Tuning a nanobody against a STAS domain protein

The starting design is a nanobody modelled with all three binding loops (CDRs) against a STAS domain-containing protein from Pseudomonadota.

Target sequence: MSFHTQVWVYPFDGEPLNVAGSRDRIVSFIDEHALSHDVLKHLTEACQSALPTSTLFYLDSWSIIALFTKLAQCLPNASFAVKGAGEEPRDIWSREYENGAVTFEAGPFQD

Starting design: EVQLVESGGGLVQPGGSLTLSCAASGFTFSLDNMAWYRQAPGKKRELVAYILPSGRAKYMDSVKGRFTISRDNAKNSVYLQMNSLRAEDTAVYYCAKEVFEYSGEPYTLVDYWGQGTLVTVSS

Modelled complex:
């Protein structure tokens, strides 16, 4: 099982995703799922630019997908995409979000 | 082996149009993000537009409204329609396949580049 996941974030609105404005809800999600406090730092780094980013998360793919799905719910007017790759070859995935909901999904894939 | 082959570059007058094409092979094209970059003489290579597997696209401000990126997953091809060309659009244009695998190098976005096609906008 992968412990490190490379994550790419693609904003579409010409501005960074507003993680700071969603901080309380994201921290509650992190606490509820017993995730490391480092996750908020990784999320902030991944979302700090109006341009595509690449950030290494110390977290498994499904937890990252759940985190970005939660972020999309917190940002119902944001349009963005996320893709990730874990250490195993078939641990690759993509999600697109619009209007607080996932609009495209692929992976992670099984052997 | 991954190959990206650009075509369609040439000499065009200001206000003119060109369509660039990129034929891709050696990877699962329908799952990867693709992009066009350009490099003017003496400048750093810069992003022009990117396109997701779904066909959803984002443009840099300098080309928004004038350029259109598209993809045809059945033909493994990416296109850049360039309208209302200006002298500052003169550059070598590169097709790019973005990274979609774990590398341990978190700050790399582009995996493979094409050889480039020259666009010259001049009177």
């Amino acid at each position: 099982m992968s412990f490190h996941t490379q994550v790419w974030v693609y904003p579409f609105d010409g501005e960074p995703l507003n993680v700071a404005g969603s901080r309380d809800r994201i921290v509650s999600f992190i606490d509820e799922h017993a995730l490391s406090h480092d996750v908020l730092k990784h999320l902030t780094e991944a979302c700090q630019s109006a341009l595509p980013t690449s950030t290494l998360f110390y977290l498994d793919s499904w937890s990252i997908i759940a985190l970005f799905t939660k972020l999309a719910q917190c940002l119902p007017n944001a349009s963005f995409a996320v893709k990730g790759a874990g250490e195993e070859p078939r641990d690759i995935w993509s999600r697109e979000y619009e209007n607080g909901a996932v609009t495209f999904e692929a992976g992670p894939f099984q052997d | 082996e991954v190959q990206l082959v650009e075509s369609g570059g040439g000499l065009v007058q200001p206000g003119g149009s060109l369509t660039l094409s990129c034929a891709a092979s050696g990877f699962t094209f329908s799952l990867d993000n693709m992009a066009w970059y350009r490099q003017a003489p003496g400048k750093k290579r810069e992003l022009v537009a990117y396109i997701l597997p779904s066909g959803r696209a984002k443009y840099m401000d300098s080309v928004k409204g004038r350029f259109t990126i598209s993809r045809d997953n059945a033909k493994n091809s990416v296109y850049l329609q360039m309208n209302s060309l200006r002298a500052e659009d003169t550059a070598v244009y590169y097709c790019a396949k973005e990274v979609f695998e774990y590398s341990g190098e978190p700050y790399t976005l582009v995996d493979y580049w094409g050889q480039g096609t020259l666009v010259t906008v001049s009177s």

Numbering runs sequentially along each chain, not by an antibody scheme. The binder's CDR2 gathers around target Phe12, Asn33 in CDR1 meets target Tyr10, and Glu98 in CDR3 forms a salt bridge with target Lys83. All structures and binding outcomes here are computed predictions, not measurements.

1. What happens on mutating binder leucine 52 to phenylalanine, proline 53 to glycine, glutamate 98 to tyrosine and tyrosine 107 to phenylalanine? The design is predicted to bind far worse. No reliable pose emerges, but tyrosine cannot keep the salt bridge to target Lys83, one plausible cost.

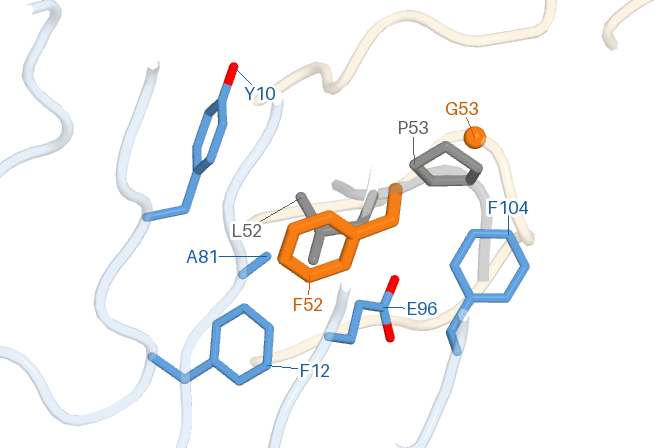
Leucine 52 to phenylalanine and proline 53 to glycine near target Phe12 and Phe104, with old side chains gray, new ones orange and target residues blue. In every panel, a dashed line is a polar contact in that particular model; some don't hold up in repeat predictions, and the text doesn't count them.

2. How do arginine 56 to aspartate and tyrosine 102 to arginine fare? They are predicted to diminish binding sharply. Binder Arg56 lay against target Phe12, and binder Tyr102 against target Ala85 through Glu87. The altered charges may suit these patches poorly, though the new pose is uncertain.

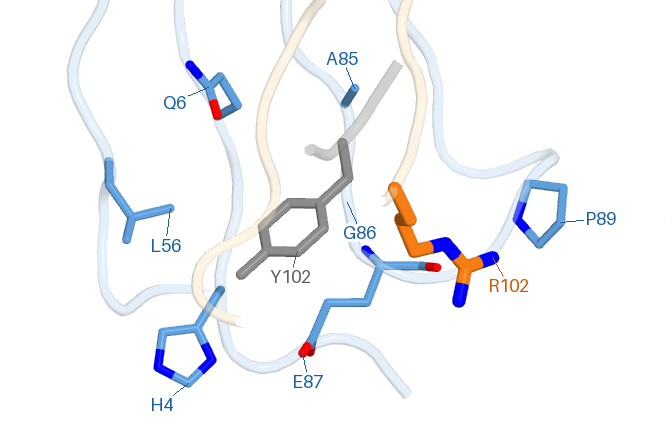
Tyrosine 102 to arginine, laid onto the earlier pose, near target Ala85, Gly86 and Glu87.

3. What about tyrosine 50 to phenylalanine with leucine 52 to isoleucine? This design is predicted to bind worse. Its placement is unresolved, but phenylalanine lacks the hydroxyl that likely let binder Tyr50 hydrogen-bond to the backbone of target Pro11.

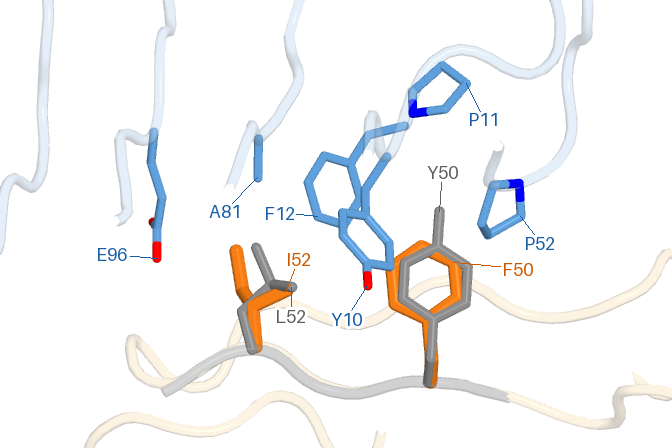
Tyrosine 50 to phenylalanine and leucine 52 to isoleucine near target Pro11 and Phe12.

4. What follows from leucine 31 to isoleucine and tyrosine 107 to threonine? The pair is predicted to boost binding. Binder position 31, previously without a steady partner, now meets target Phe109, and binder Tyr102 adds target Thr5. Binder Thr107 gives up a hydrogen bond to target Glu45, so the added packing may outweigh lost polar contacts. Both mutations carry forward.

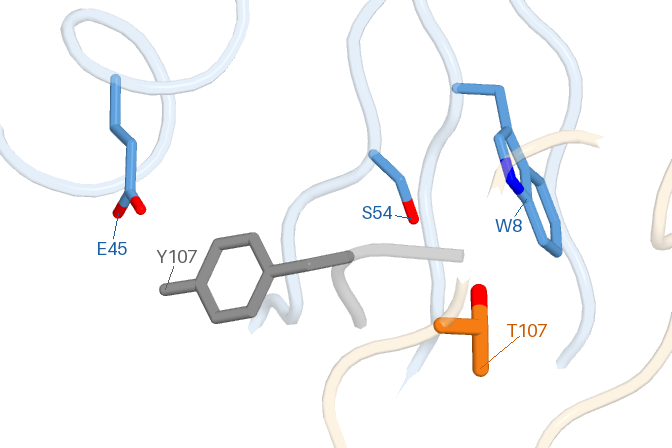
Tyrosine 107 to threonine near target Trp8, Glu45 and Ser54.

5. What comes of leucine 52 to methionine, arginine 56 to valine, glutamate 98 to lysine and valine 99 to leucine? The result is predicted to bind far worse than the best design so far. It has no dependable pose. Charge is a likely factor: binder Arg56 paired with target Glu98, and binder Glu98 with target Lys83, and neither replacement can do so.

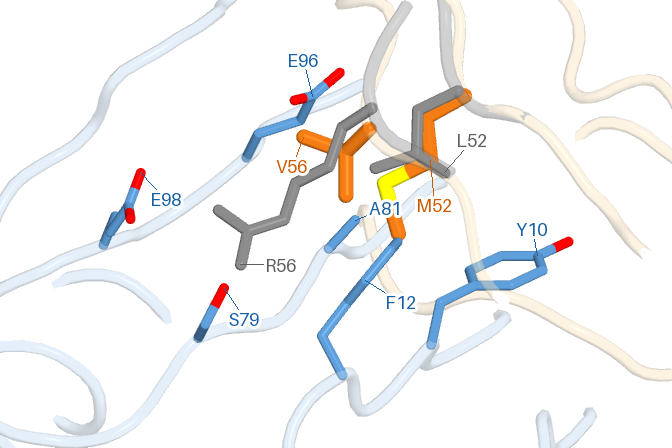
Arginine 56 to valine and leucine 52 to methionine, laid onto the earlier pose, near target Phe12 and Glu98.

6. What is the effect of phenylalanine 29 to serine, leucine 52 to tyrosine, proline 106 to threonine and threonine 108 to aspartate? The design is predicted to bind better. Binder Tyr52 keeps target Phe12 and Ala81 and trades target Glu96 for Tyr10, plausibly a good aromatic match. The pose shifts: binder Asn33 leaves target Tyr10, while binder Ile31 gains target Trp93, Ser94 and a backbone hydrogen bond to Lys83. The other new residues make little or no contact, yet no mutation can take sole credit. All four carry forward.

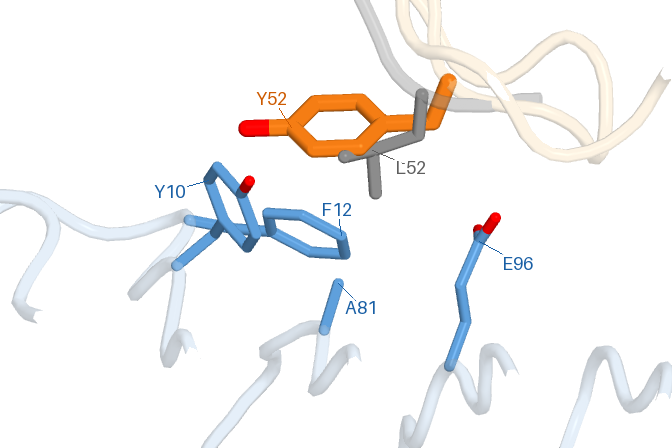
Leucine 52 to tyrosine near target Tyr10, Phe12 and Ala81.

7. How does binding respond to isoleucine 31 to asparagine, tyrosine 52 to leucine, aspartate 108 to threonine and aspartate 111 to isoleucine? It is predicted to diminish greatly. The pose is unsettled, but polar asparagine probably substitutes poorly for isoleucine against target Ile92, Trp93 and Phe109.

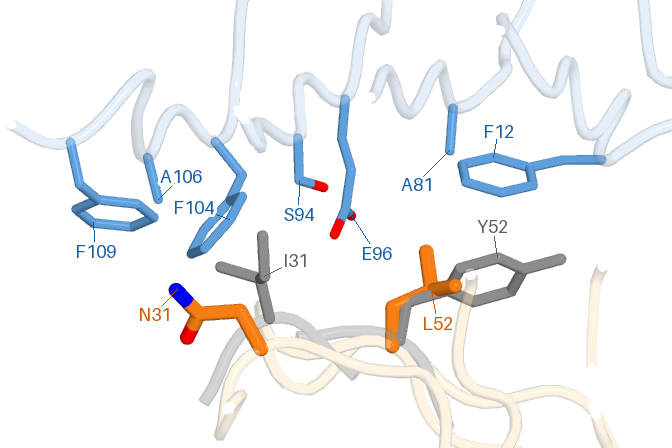
Isoleucine 31 to asparagine and tyrosine 52 to leucine, laid onto the earlier pose, near target Phe109 and Phe12.

8. What do arginine 56 to histidine, phenylalanine 100 to isoleucine, tyrosine 102 to glycine and glutamate 105 to alanine do? They give a design predicted to bind much worse. Binder Phe100 spanned target Trp8, Lys83 through Ala85 and Ile92, while binder Tyr102 covered target Pro89. Smaller side chains may leave this surface bare, though no trustworthy pose confirms it.

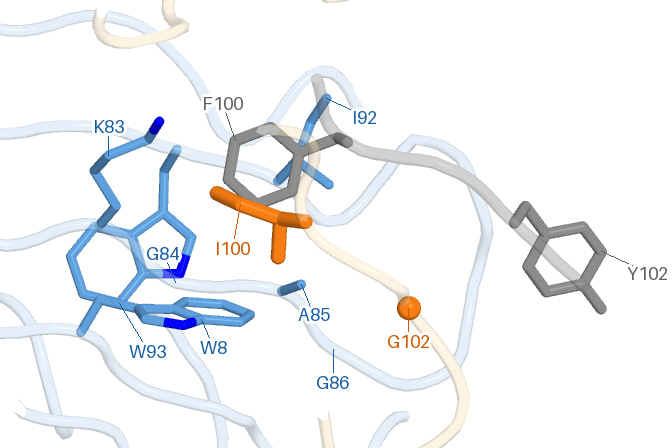
Phenylalanine 100 to isoleucine and tyrosine 102 to glycine near target Trp8, Lys83 and Ile92.

9. Where do isoleucine 31 to aspartate and serine 54 to proline lead? They are predicted to diminish binding severely. The nanobody sits differently, with neither new residue steadily engaged. Aspartate is presumably costly to bury beside target Ile92 and Trp93, and proline lacks the hydrogen-bond donors that serine offered target Glu96.

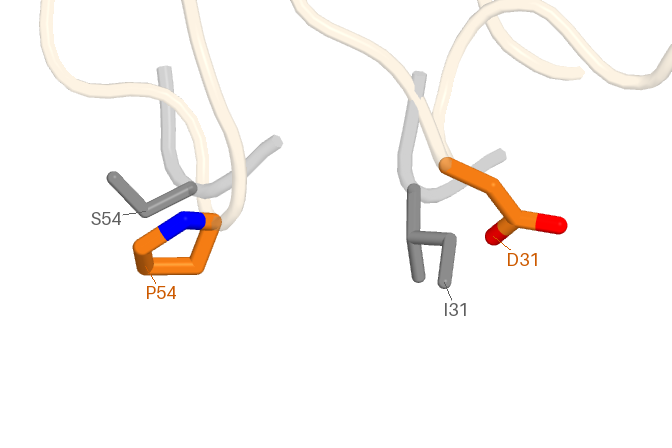
Isoleucine 31 to aspartate and serine 54 to proline, with the old binder laid onto the new pose and no target residue close enough to draw.

10. What about isoleucine 31 to phenylalanine with tyrosine 52 to leucine? This design is predicted to bind worse. In a shifted pose, binder Phe31 leaves the patch around target Trp93, and binder Leu52 misses target Tyr10. Hydrophobicity alone may be insufficient at position 31, though leucine's return could also explain the shift.

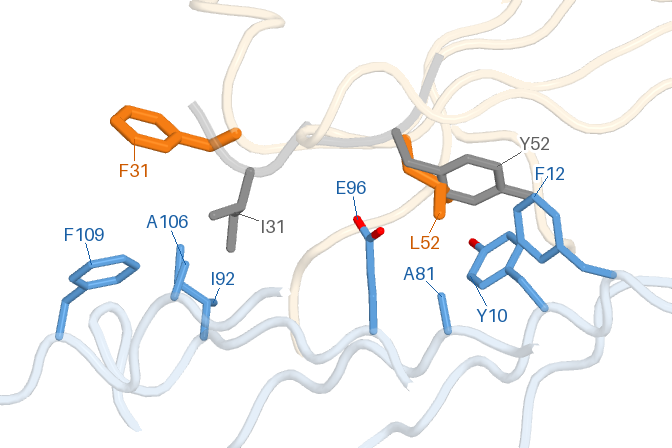
Isoleucine 31 to phenylalanine and tyrosine 52 to leucine near target Tyr10, Phe12 and Phe109.

11. How do isoleucine 31 to proline, serine 103 to glycine, threonine 107 to isoleucine and aspartate 108 to threonine fare? Together they are predicted to diminish binding greatly. Binder Pro31 moves to target Phe104 and Ala106. Target Lys83 loses its bonds to binder positions 31, 33 and 98, and a new salt bridge from binder Asp32 apparently cannot compensate.

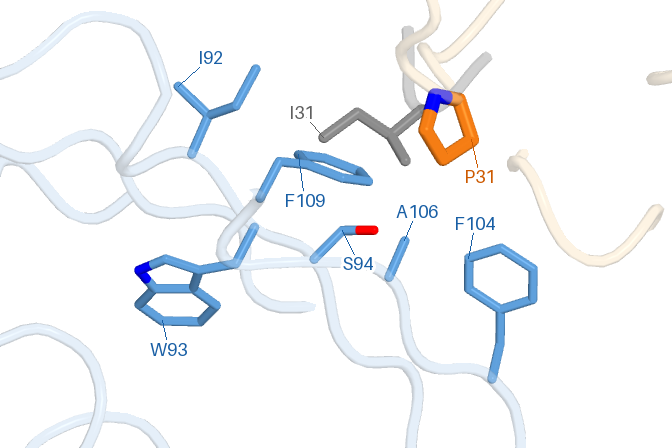
Isoleucine 31 to proline near target Trp93, Phe104 and Ala106.

12. What follows from serine 29 to phenylalanine and proline 53 to glutamate? The design is predicted to bind far worse. Binder Phe29 gains target Arg90 and Phe109, and binder Glu53 retains target Phe104, but backbone hydrogen bonds to target Lys83 and Glu96 disappear. Glutamate may loosen the loop or repel target Glu96.

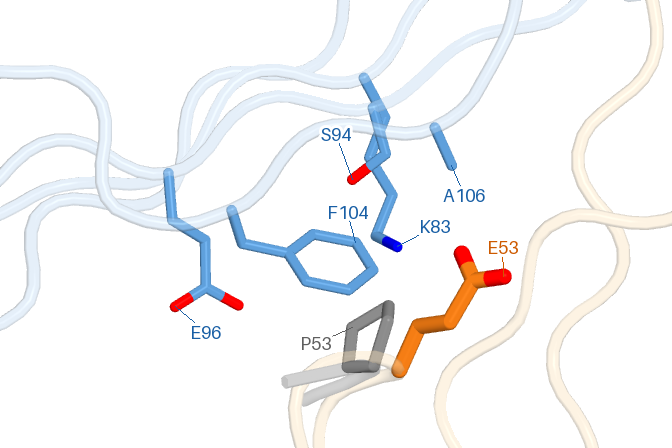
Proline 53 to glutamate near target Glu96 and Phe104.

13. What happens with tyrosine 52 to phenylalanine and aspartate 108 to threonine? Binding is predicted to diminish. The ring keeps its partners and position 108 still grazes target Trp8, so local contacts do not explain the result. Elsewhere, binder Asn33 loses its hydrogen bond to target Lys83.

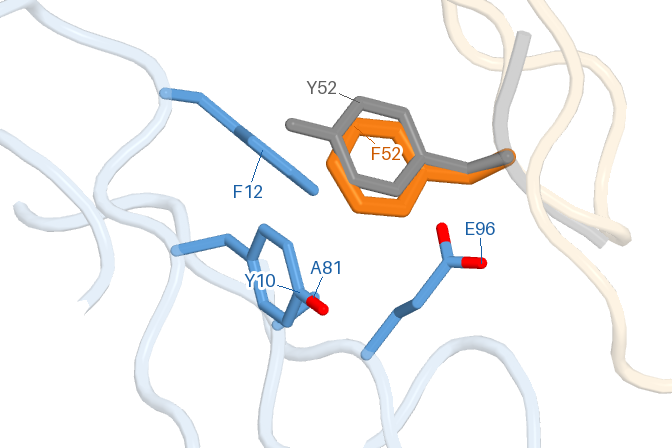
Tyrosine 52 to phenylalanine near target Tyr10, Phe12 and Glu96.

14. And tyrosine 52 to valine with glutamate 105 to arginine? This design is predicted to bind worse. Binder Val52 keeps target Phe12 but loses Tyr10 and Ala81, probably for lack of reach, although binder Tyr50 picks up target Tyr10. Binder position 105 only brushes target Glu87 with either charge.

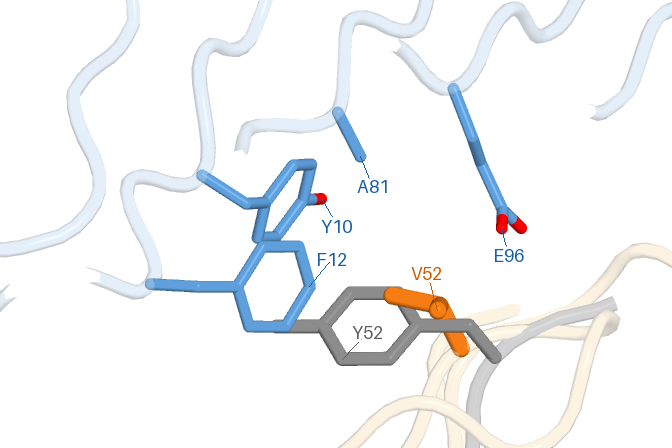
Tyrosine 52 to valine near target Tyr10, Phe12 and Ala81.

15. What do phenylalanine 100 to proline and leucine 109 to phenylalanine do? They are predicted to diminish binding sharply. Binder Pro100 retains only target Trp8 from the ring's broad footprint, and binder position 109 loses that same tryptophan. The pose shifts and binder Glu98 releases target Tyr10 and Lys83, suggesting that CDR3 packing supports those polar bonds.

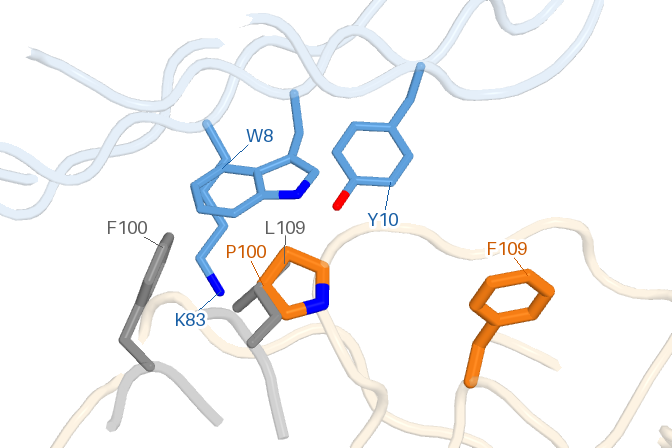
Phenylalanine 100 to proline and leucine 109 to phenylalanine, with the old binder laid onto the new pose, near target Trp8, Tyr10 and Lys83.

16. What comes of isoleucine 31 to aspartate with arginine 56 to valine? The result is predicted to bind much worse. In a different pose, binder Asp31 has no steady partner and binder Val56 rests on target Phe104. Losing both the packing around target Trp93 and the salt bridge to target Glu98 probably undermines the earlier arrangement.

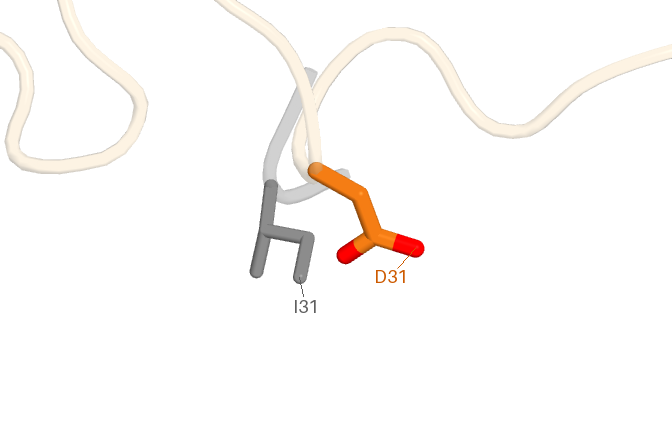
Isoleucine 31 to aspartate, with the old binder laid onto the new pose and no target residue close enough to draw.

17. How do aspartate 32 to glutamate and arginine 56 to leucine fare? Binding is predicted to diminish greatly. The nanobody adopts another pose, with Leu56 on target Phe104 and binder Glu32 disengaged. Binder Asp32 only grazed target Lys83, so arginine's lost salt bridge seems the likelier cause, though it is not tested alone.

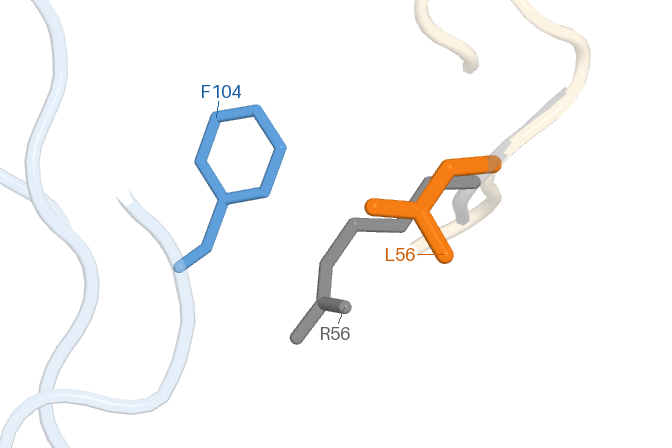
Arginine 56 to leucine, with the old binder laid onto the new pose, near target Phe104.

The best overall is design 6, which includes the mutations of design 4 and is predicted to bind far better than the start, with a confidently modelled interface.

Final design: EVQLVESGGGLVQPGGSLTLSCAASGFTSSIDNMAWYRQAPGKKRELVAYIYPSGRAKYMDSVKGRFTISRDNAKNSVYLQMNSLRAEDTAVYYCAKEVFEYSGETTDLVDYWGQGTLVTVSS

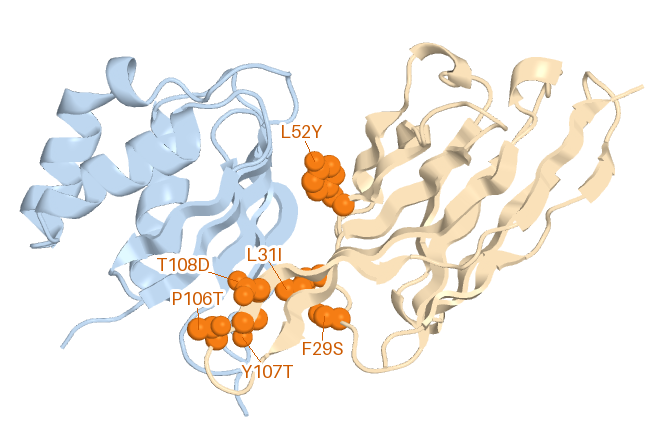
The final complex, with the target pale blue, the binder pale orange and side chains that differ from the start as orange spheres.

The predictions favor a binder that covers the hydrophobic side chains on the target's strands and pairs with the charges among them, though mutations made in groups leave each preference an inference. For packing, they favor isoleucine at binder position 31 against target Ile92, Trp93 and Phe109, tyrosine at 52 against target Tyr10, Phe12 and Ala81, and phenylalanine at 100 between target Trp8 and Ile92.

For polar contacts, they favor binder Asn33 and Glu98 at target Lys83, binder Arg56 at target Glu98, and binder Ser54 at target Glu96, with binder Pro53 resting alongside on target Phe104. They disfavor designs that put a polar residue or proline at 31, shrink the side chain at 52 or 100, disturb 53 or 54, or remove or reverse the charge at 56 or 98.